The target is the ribonuclease P protein component from Thiohalorhabdus denitrificans.

Target sequence: MSFGFPQAARIKKPREFQRVFKGGTKTVGRFFVVFALEHAEARPRLGLAVGRKVGNAVFRNRTKRIVRESFRHHQESLGGLDLVVVARGSAARGSPRQLTEDLAACWRRVAHDR

Starting binder sequence: MSEKAKKLIELLKRIGISSDEAFEEFRKQLDPDEDPMDFEIQGDPVTVTGRELKEVREWFRNQ

Predicted complex (target, then binder):
Amino acid sequence: MSFGFPQAARIKKPREFQRVFKGGTKTVGRFFVVFALEHAEARPRLGLAVGRKVGNAVFRNRTKRIVRESFRHHQESLGGLDLVVVARGSAARGSPRQLTEDLAACWRRVAHDR
Amino acid sequence: MSEKAKKLIELLKRIGISSDEAFEEFRKQLDPDEDPMDFEIQGDPVTVTGRELKEVREWFRNQ
Repeated sequence: MSFGFPQAARIKKPREFQRVFKGGTKTVGRFFVVFALEHAEARPRLGLAVGRKVGNAVFRNRTKRIVRESFRHHQESLGGLDLVVVARGSAARGSPRQLTEDLAACWRRVAHDR
Repeated sequence: MSEKAKKLIELLKRIGISSDEAFEEFRKQLDPDEDPMDFEIQGDPVTVTGRELKEVREWFRNQ
């Protein structure tokens, strides 16, 4: 069994994925954009922005809850980061499962790239 | 400048969005026609109008 990491060694990161530019790193998912900034504290910190294109107050509150829950479940991998999650308008058309899966992928990319 | 705009500036600076360039890259992901926008930073909420978000943008530009 190969110990190499051929996919990682040849895979270029998406341009949006590695934008380390005075404000931090941007990761773009289907339903969310995640900004990650390094900070000295071990405990990660969460910010979120949810606008009217996500839906009415019920949908916006649901989306916020999904983000908070996903963040809590992944906190150990996110230490040392401040994270701001922006819900994209497409989140209005995603199921809770789809939103959760997208966040998990975003967290993995953010944690891997630091 | 409105009190909500001031609060959002403080909260964004707290988590490292503290320069015009950082704010502009963040702002590009926000729909400029969304009104209002719900923010929550470390559990501290603020909801701003589009006009208030413009006030925040101008503040960052003048720093």

All structures and binding outcomes described here are computational predictions, not measurements.

The first round makes Lys13Glu in the binder's first helix, where the lysine has no steady contact with the target. The predicted effect is strongly negative. The glutamate makes no steady contact either, so the interface offers no explanation, and the starting design remains the current lead.

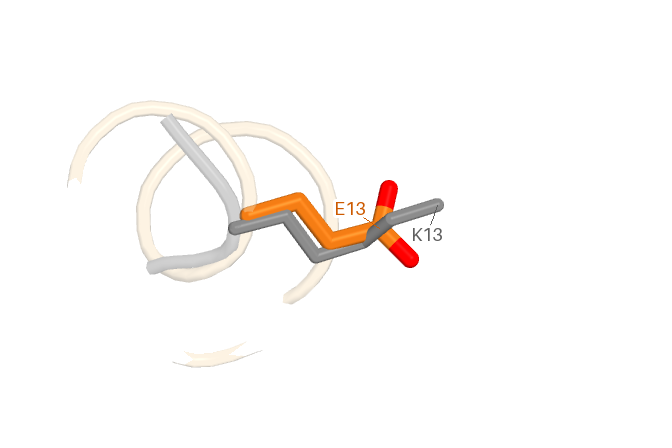
Lys13Glu has no target residue near enough to draw; in the close-ups, old side chains are gray, new ones orange and target residues blue. Throughout, dashed lines are the polar contacts of just the one model drawn; the description keeps to bonds found in a majority of the models.

Ile41Lys changes a residue in the binder's first strand that only grazes the target's Leu46, Gly47 and Leu48. Predicted binding is greatly reduced. The variant cannot be placed on the target with confidence, perhaps because a charged lysine is a poor fit beside this largely nonpolar stretch.

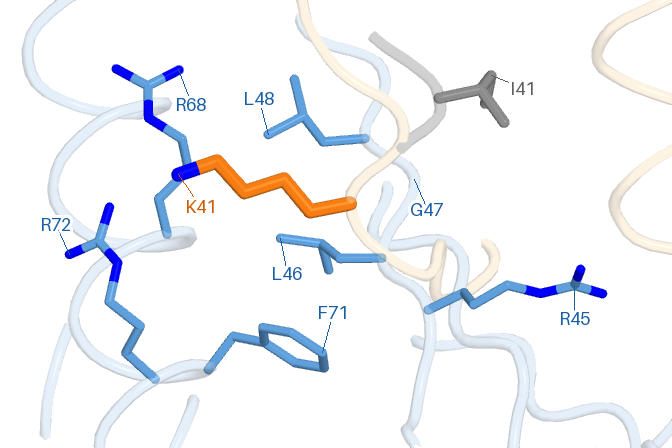
Ile41Lys, laid onto the earlier pose, with the target's Leu46, Gly47, Leu48 and nearby Arg45, Arg68 and Arg72.

Back in the first helix, Ile15Trp replaces a side chain that rests against the target's Asp82 and Val84. This is expected to hurt considerably. The tryptophan touches Gly47 and Val84, but the binder shifts, and its Phe26, Gln29 and Met37 lose contact with the target's Phe35, Val33 and Ala49, respectively. The large ring probably fits only by displacing the rest of the interface.

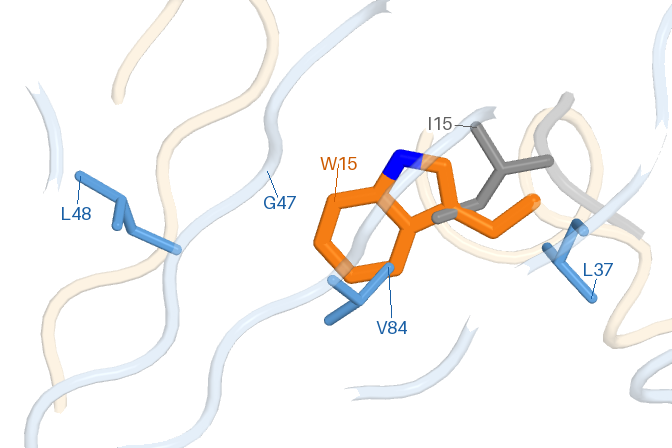
Ile15Trp, with the old binder laid onto the new pose, beside the target's Leu37, Gly47, Leu48 and Val84.

Ile15Tyr puts a smaller aromatic ring in place of the same isoleucine, against the target's Asp82 and Val84. Predicted affinity is far lower. No reliable binding arrangement emerges, and the two results together suggest that this site suits a compact aliphatic side chain better than a ring.

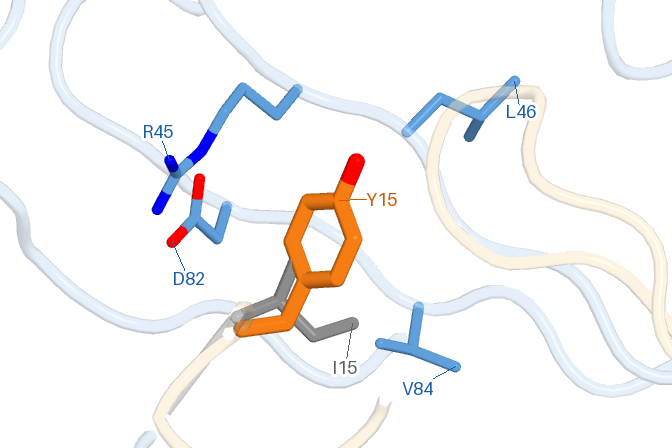
Ile15Tyr, laid onto the earlier pose, with the target's Arg45, Leu46, Asp82 and Val84.

The next round tests Asp38Met in the binder's first strand. The aspartate pairs backbone to backbone with the target's Val50, forms salt bridges with Arg60 and Lys64, and also lies against Lys64. The substitution is computed to be highly unfavorable. Methionine keeps the backbone hydrogen bond and touches Arg60, but the salt bridges are gone, which is the likely cost.

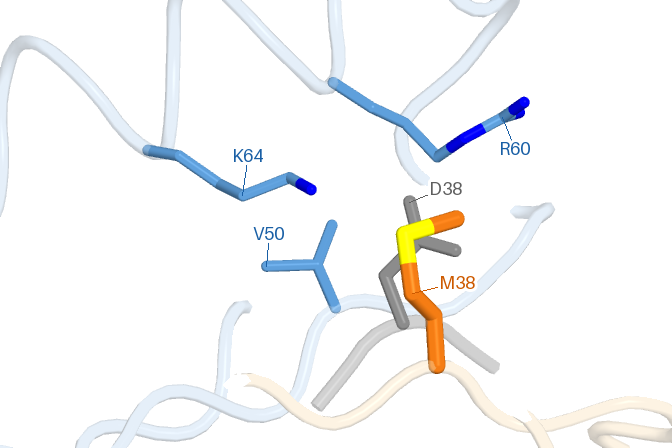
Asp38Met with the target's Val50, Arg60 and Lys64.

Asp38Gln offers a neutral, polar side chain in place of the acid that bridges the target's Arg60 and Lys64. Predicted binding drops sharply. The model finds no convincing placement for the binder, suggesting that the ability to hydrogen bond cannot stand in for negative charge here.

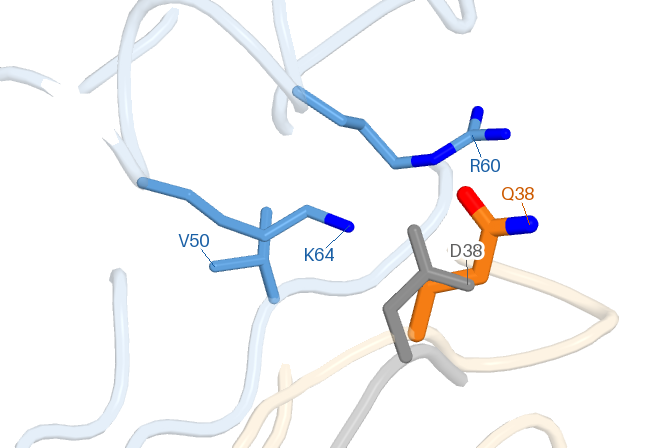
Asp38Gln, laid onto the earlier pose, with the target's Val50, Arg60 and Lys64.

Gln42Ala shortens a loop residue just past that strand, which lies against the target's Arg45 and shares a backbone hydrogen bond with Leu46. The predicted effect is negative. Alanine keeps the backbone bond but loses Arg45, and the binder's Asp38 no longer packs against Lys64. The glutamine's reach probably adds something beyond the backbone pairing.

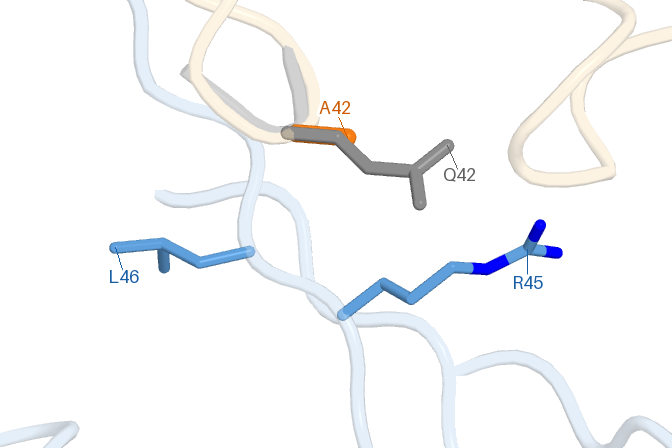
Gln42Ala with the target's Arg45 and Leu46.

Glu40Ala trims a strand residue that pairs with the backbone of the target's Leu48, packs against that leucine and forms a salt bridge with Arg68. It is expected to hurt badly. The complex is no longer modelled with confidence. Alanine removes both the charge and most of the packing surface, so either loss could be responsible.

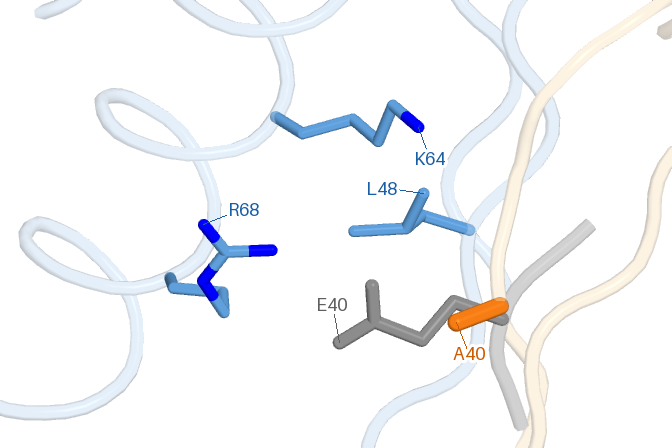
Glu40Ala, laid onto the earlier pose, with the target's Leu48, Lys64 and Arg68.

Trp59Tyr lies in the binder's third helix, where the tryptophan makes no lasting contact with the target. Predicted binding is improved, and this variant becomes the current lead. The tyrosine also stays off the target, but the binder's Ile17 now meets the target's Leu37, and its Glu25 meets Val20. The effect is presumably indirect, perhaps through a change in how the binder's helices settle.

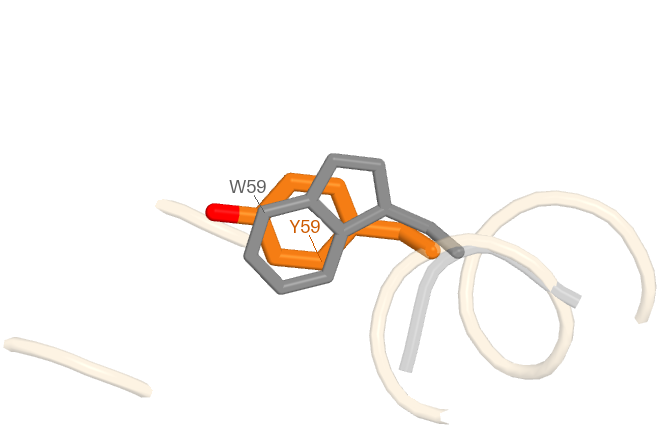
Trp59Tyr, with no target residue near enough to draw.

Pro36Glu alters the start of the binder's first strand, where the proline only brushes the target's Val50, Gly51 and Arg52. The substitution is computed to be favorable and joins Tyr59 in the current lead. Glutamate packs against Arg52. No salt bridge appears, but an acid may suit these basic surroundings, and replacing proline also frees a backbone NH for hydrogen bonding.

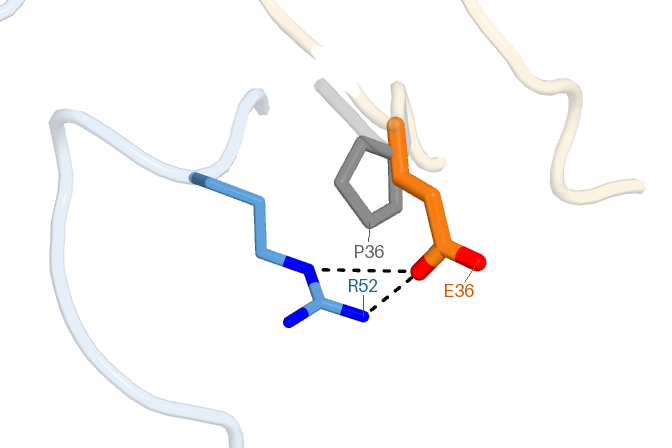
Pro36Glu with the target's Arg52.

Gln29Leu/Leu30Ile changes the end of the binder's second helix and the following loop. Gln29 touches the target's Lys26, Val33 and Phe35, while Leu30 touches Val86. Predicted affinity is lower. Leu29 keeps the glutamine's partners and adds Val86, but Ile30 has no steady contact. The binder's Ile15 also loses Val84, and its Glu34 loses a hydrogen bond to the backbone of Lys53. These losses may outweigh the gain, though neither substitution can be singled out.

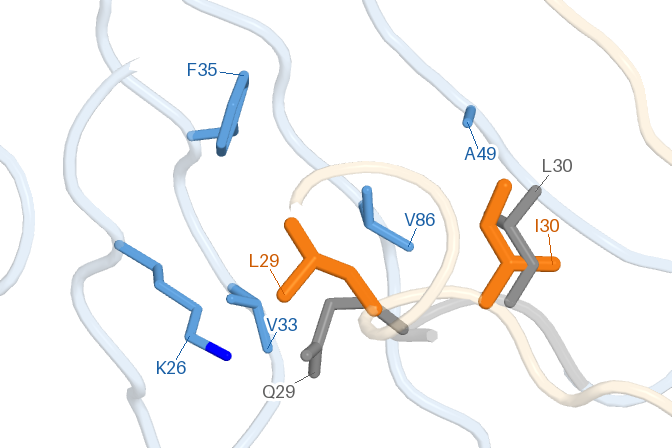
Gln29Leu/Leu30Ile with the target's Lys26, Val33, Phe35, Ala49 and Val86.

Phe39Met replaces a ring in the binder's first strand that sits on the target's Ala49. The predicted effect is strongly negative. Methionine still touches Ala49, but contacts rearrange elsewhere. The binder's Arg14 loses its backbone hydrogen bond to the target's Arg45, and their positive charges come close. Its Ile17 and Glu21 also lose Leu37 and Phe21, despite new packing from its Leu11 and Arg14. The rigid ring may help hold the helices in position against the strand.

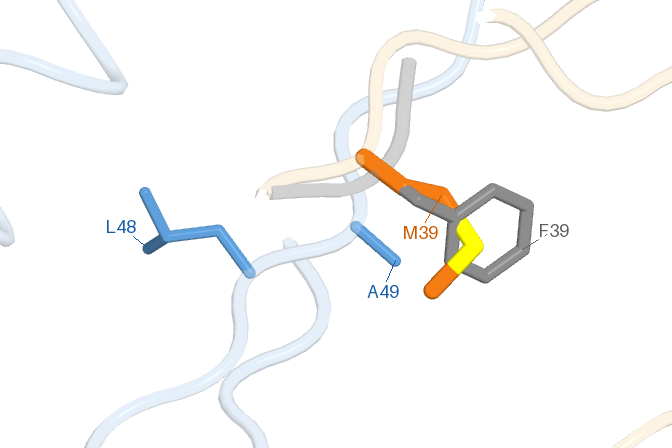
Phe39Met with the target's Leu48 and Ala49.

Asp38Glu lengthens the acid that pairs with the target's Val50 backbone and bridges Arg60 and Lys64. Predicted binding is essentially unchanged, and the current lead keeps its aspartate. Glutamate preserves the backbone bond and the salt bridges, and packs against both basic residues. Set beside methionine and glutamine, it suggests that charge matters more here than exact length.

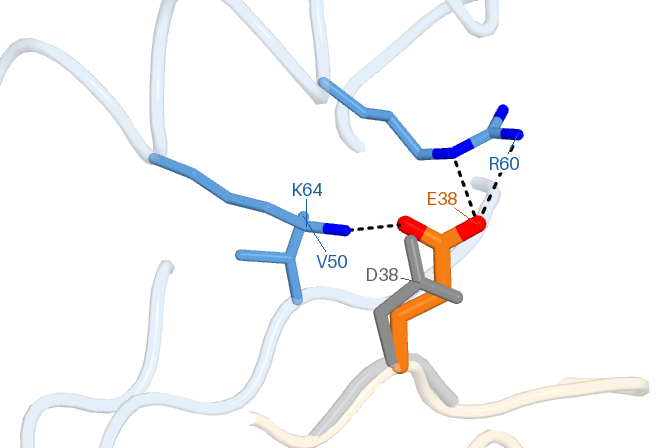
Asp38Glu with the target's Val50, Arg60 and Lys64.

Glu40Tyr puts a ring in place of the acid that lies on the target's Leu48 and bridges Arg68. It is computed to be unfavorable. Tyrosine keeps the backbone bond and packs against Leu48 and Arg68, but forms no salt bridge. The binder's Asp35 gains a salt bridge to Arg52, while its Glu36 and Asp38 stop packing against Arg52 and Lys64. Considered with alanine, this suggests that bulk recovers only part of what glutamate provides.

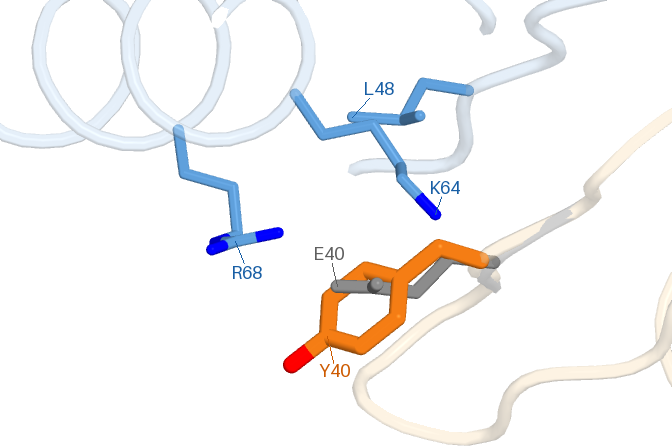
Glu40Tyr with the target's Leu48, Lys64 and Arg68.

Ser18Tyr/Gln29Glu changes a binder loop residue with no steady target contact, along with the helix residue that touches the target's Lys26, Val33 and Phe35. The pair is expected to help, and both substitutions enter the current lead. Tyr18 makes no steady contact, while Glu29 takes new partners, packing against Ala87 and Arg88 and hydrogen bonding to the backbone of Gly89. The binder's Ile15 gains Arg45 and Leu46, and its Ile17 gains Leu83, as its second helix gives up contacts with Val20 and Phe21. The new seating may be the benefit, but this round alone cannot apportion credit.

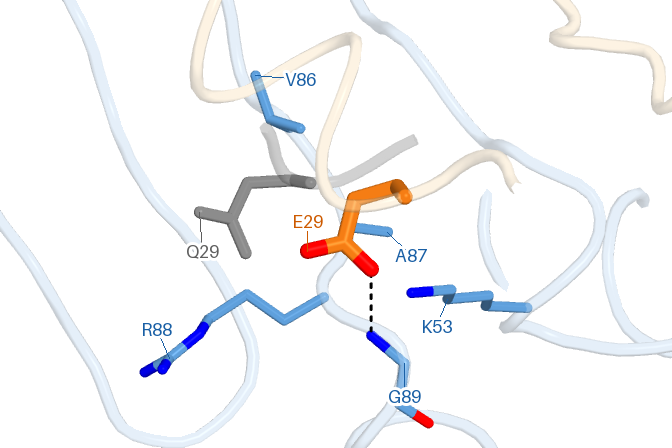
Gln29Glu, with the old binder laid onto the new pose, beside the target's Lys53, Val86, Ala87, Arg88 and Gly89.

Glu29Gln keeps Tyr18 but undoes the other substitution, removing the acid beside the target's Ala87, Arg88 and Gly89. Predicted affinity is much lower. Glutamine returns to Val33 and Phe35, and the binder shifts. Its Asp31 and Glu34 gain contacts around the target's Gly51 to Lys53, but its Arg14 and Ile15 lose their hold on Arg45, and Ile15 also leaves Leu46. Glu29 therefore appears important, at least alongside Tyr18, possibly because its charge favors the site near Arg88.

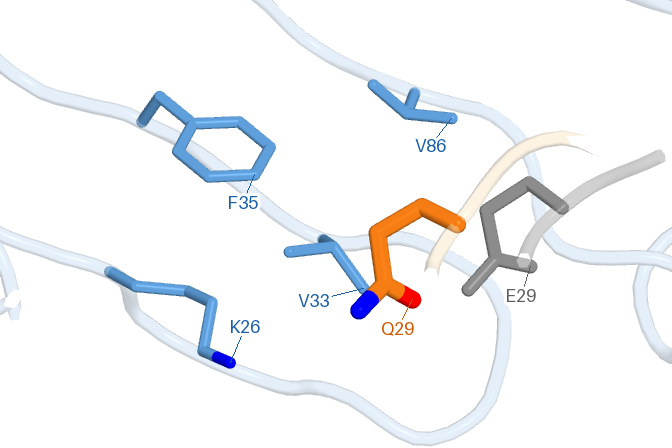
Glu29Gln, with the old binder laid onto the new pose, beside the target's Lys26, Val33, Phe35 and Val86.

Lys28Asp reverses a charge in the binder's second helix, at a residue that makes a backbone hydrogen bond with the target's Lys53. Predicted binding is greatly reduced. Aspartate has no steady contact, the binder moves, and its Ile15 loses Arg45 and Leu46 while its Ile17 loses Phe35. The lysine may help fix the binder's orientation, and an added acid is evidently no guarantee against this basic target.

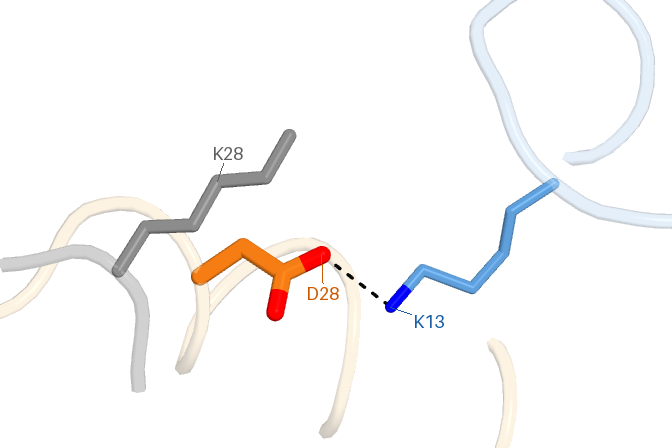
Lys28Asp, with the old binder laid onto the new pose, and the target's Lys13.

The best design overall carries Ser18Tyr/Gln29Glu/Pro36Glu/Trp59Tyr. Its predicted binding is much improved over the start, and its interface is modelled with confidence.

Final binder sequence: MSEKAKKLIELLKRIGIYSDEAFEEFRKELDPDEDEMDFEIQGDPVTVTGRELKEVREYFRNQ

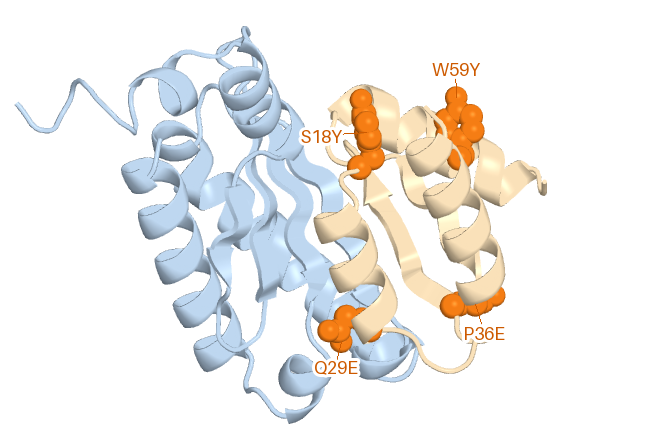
The final complex, with the target pale blue, the binder pale orange and side chains that differ from the start as orange spheres.

The predictions favor a binder whose strand pairs with the target's backbone at Leu46, Leu48, Val50 and Arg52, and presents acids to the basic residues alongside. On the binder, that means aspartate or glutamate at 38 for Arg60 and Lys64, glutamate at 40 for Arg68, and glutamate rather than proline at 36. Phe39 over the target's Ala49, Ile41 over Gly47 and Gln42 against Arg45 are each preferred to the alternative tried.

The binder's helices and their connecting loop cover the target's sheet around Phe35, Leu37, Val84 and Val86 using Ile15, Ile17 and Phe26, although only position 15 was varied. Glu29 near the target's Arg88 and Lys28 at Lys53 appear to steady this arrangement, and tyrosine is favored at binder position 59 without touching the target. The predictions argue against aromatic rings at binder position 15, neutral side chains at 38 and 40, methionine at 39, lysine at 41, and acids in place of the lysines at 13 and 28.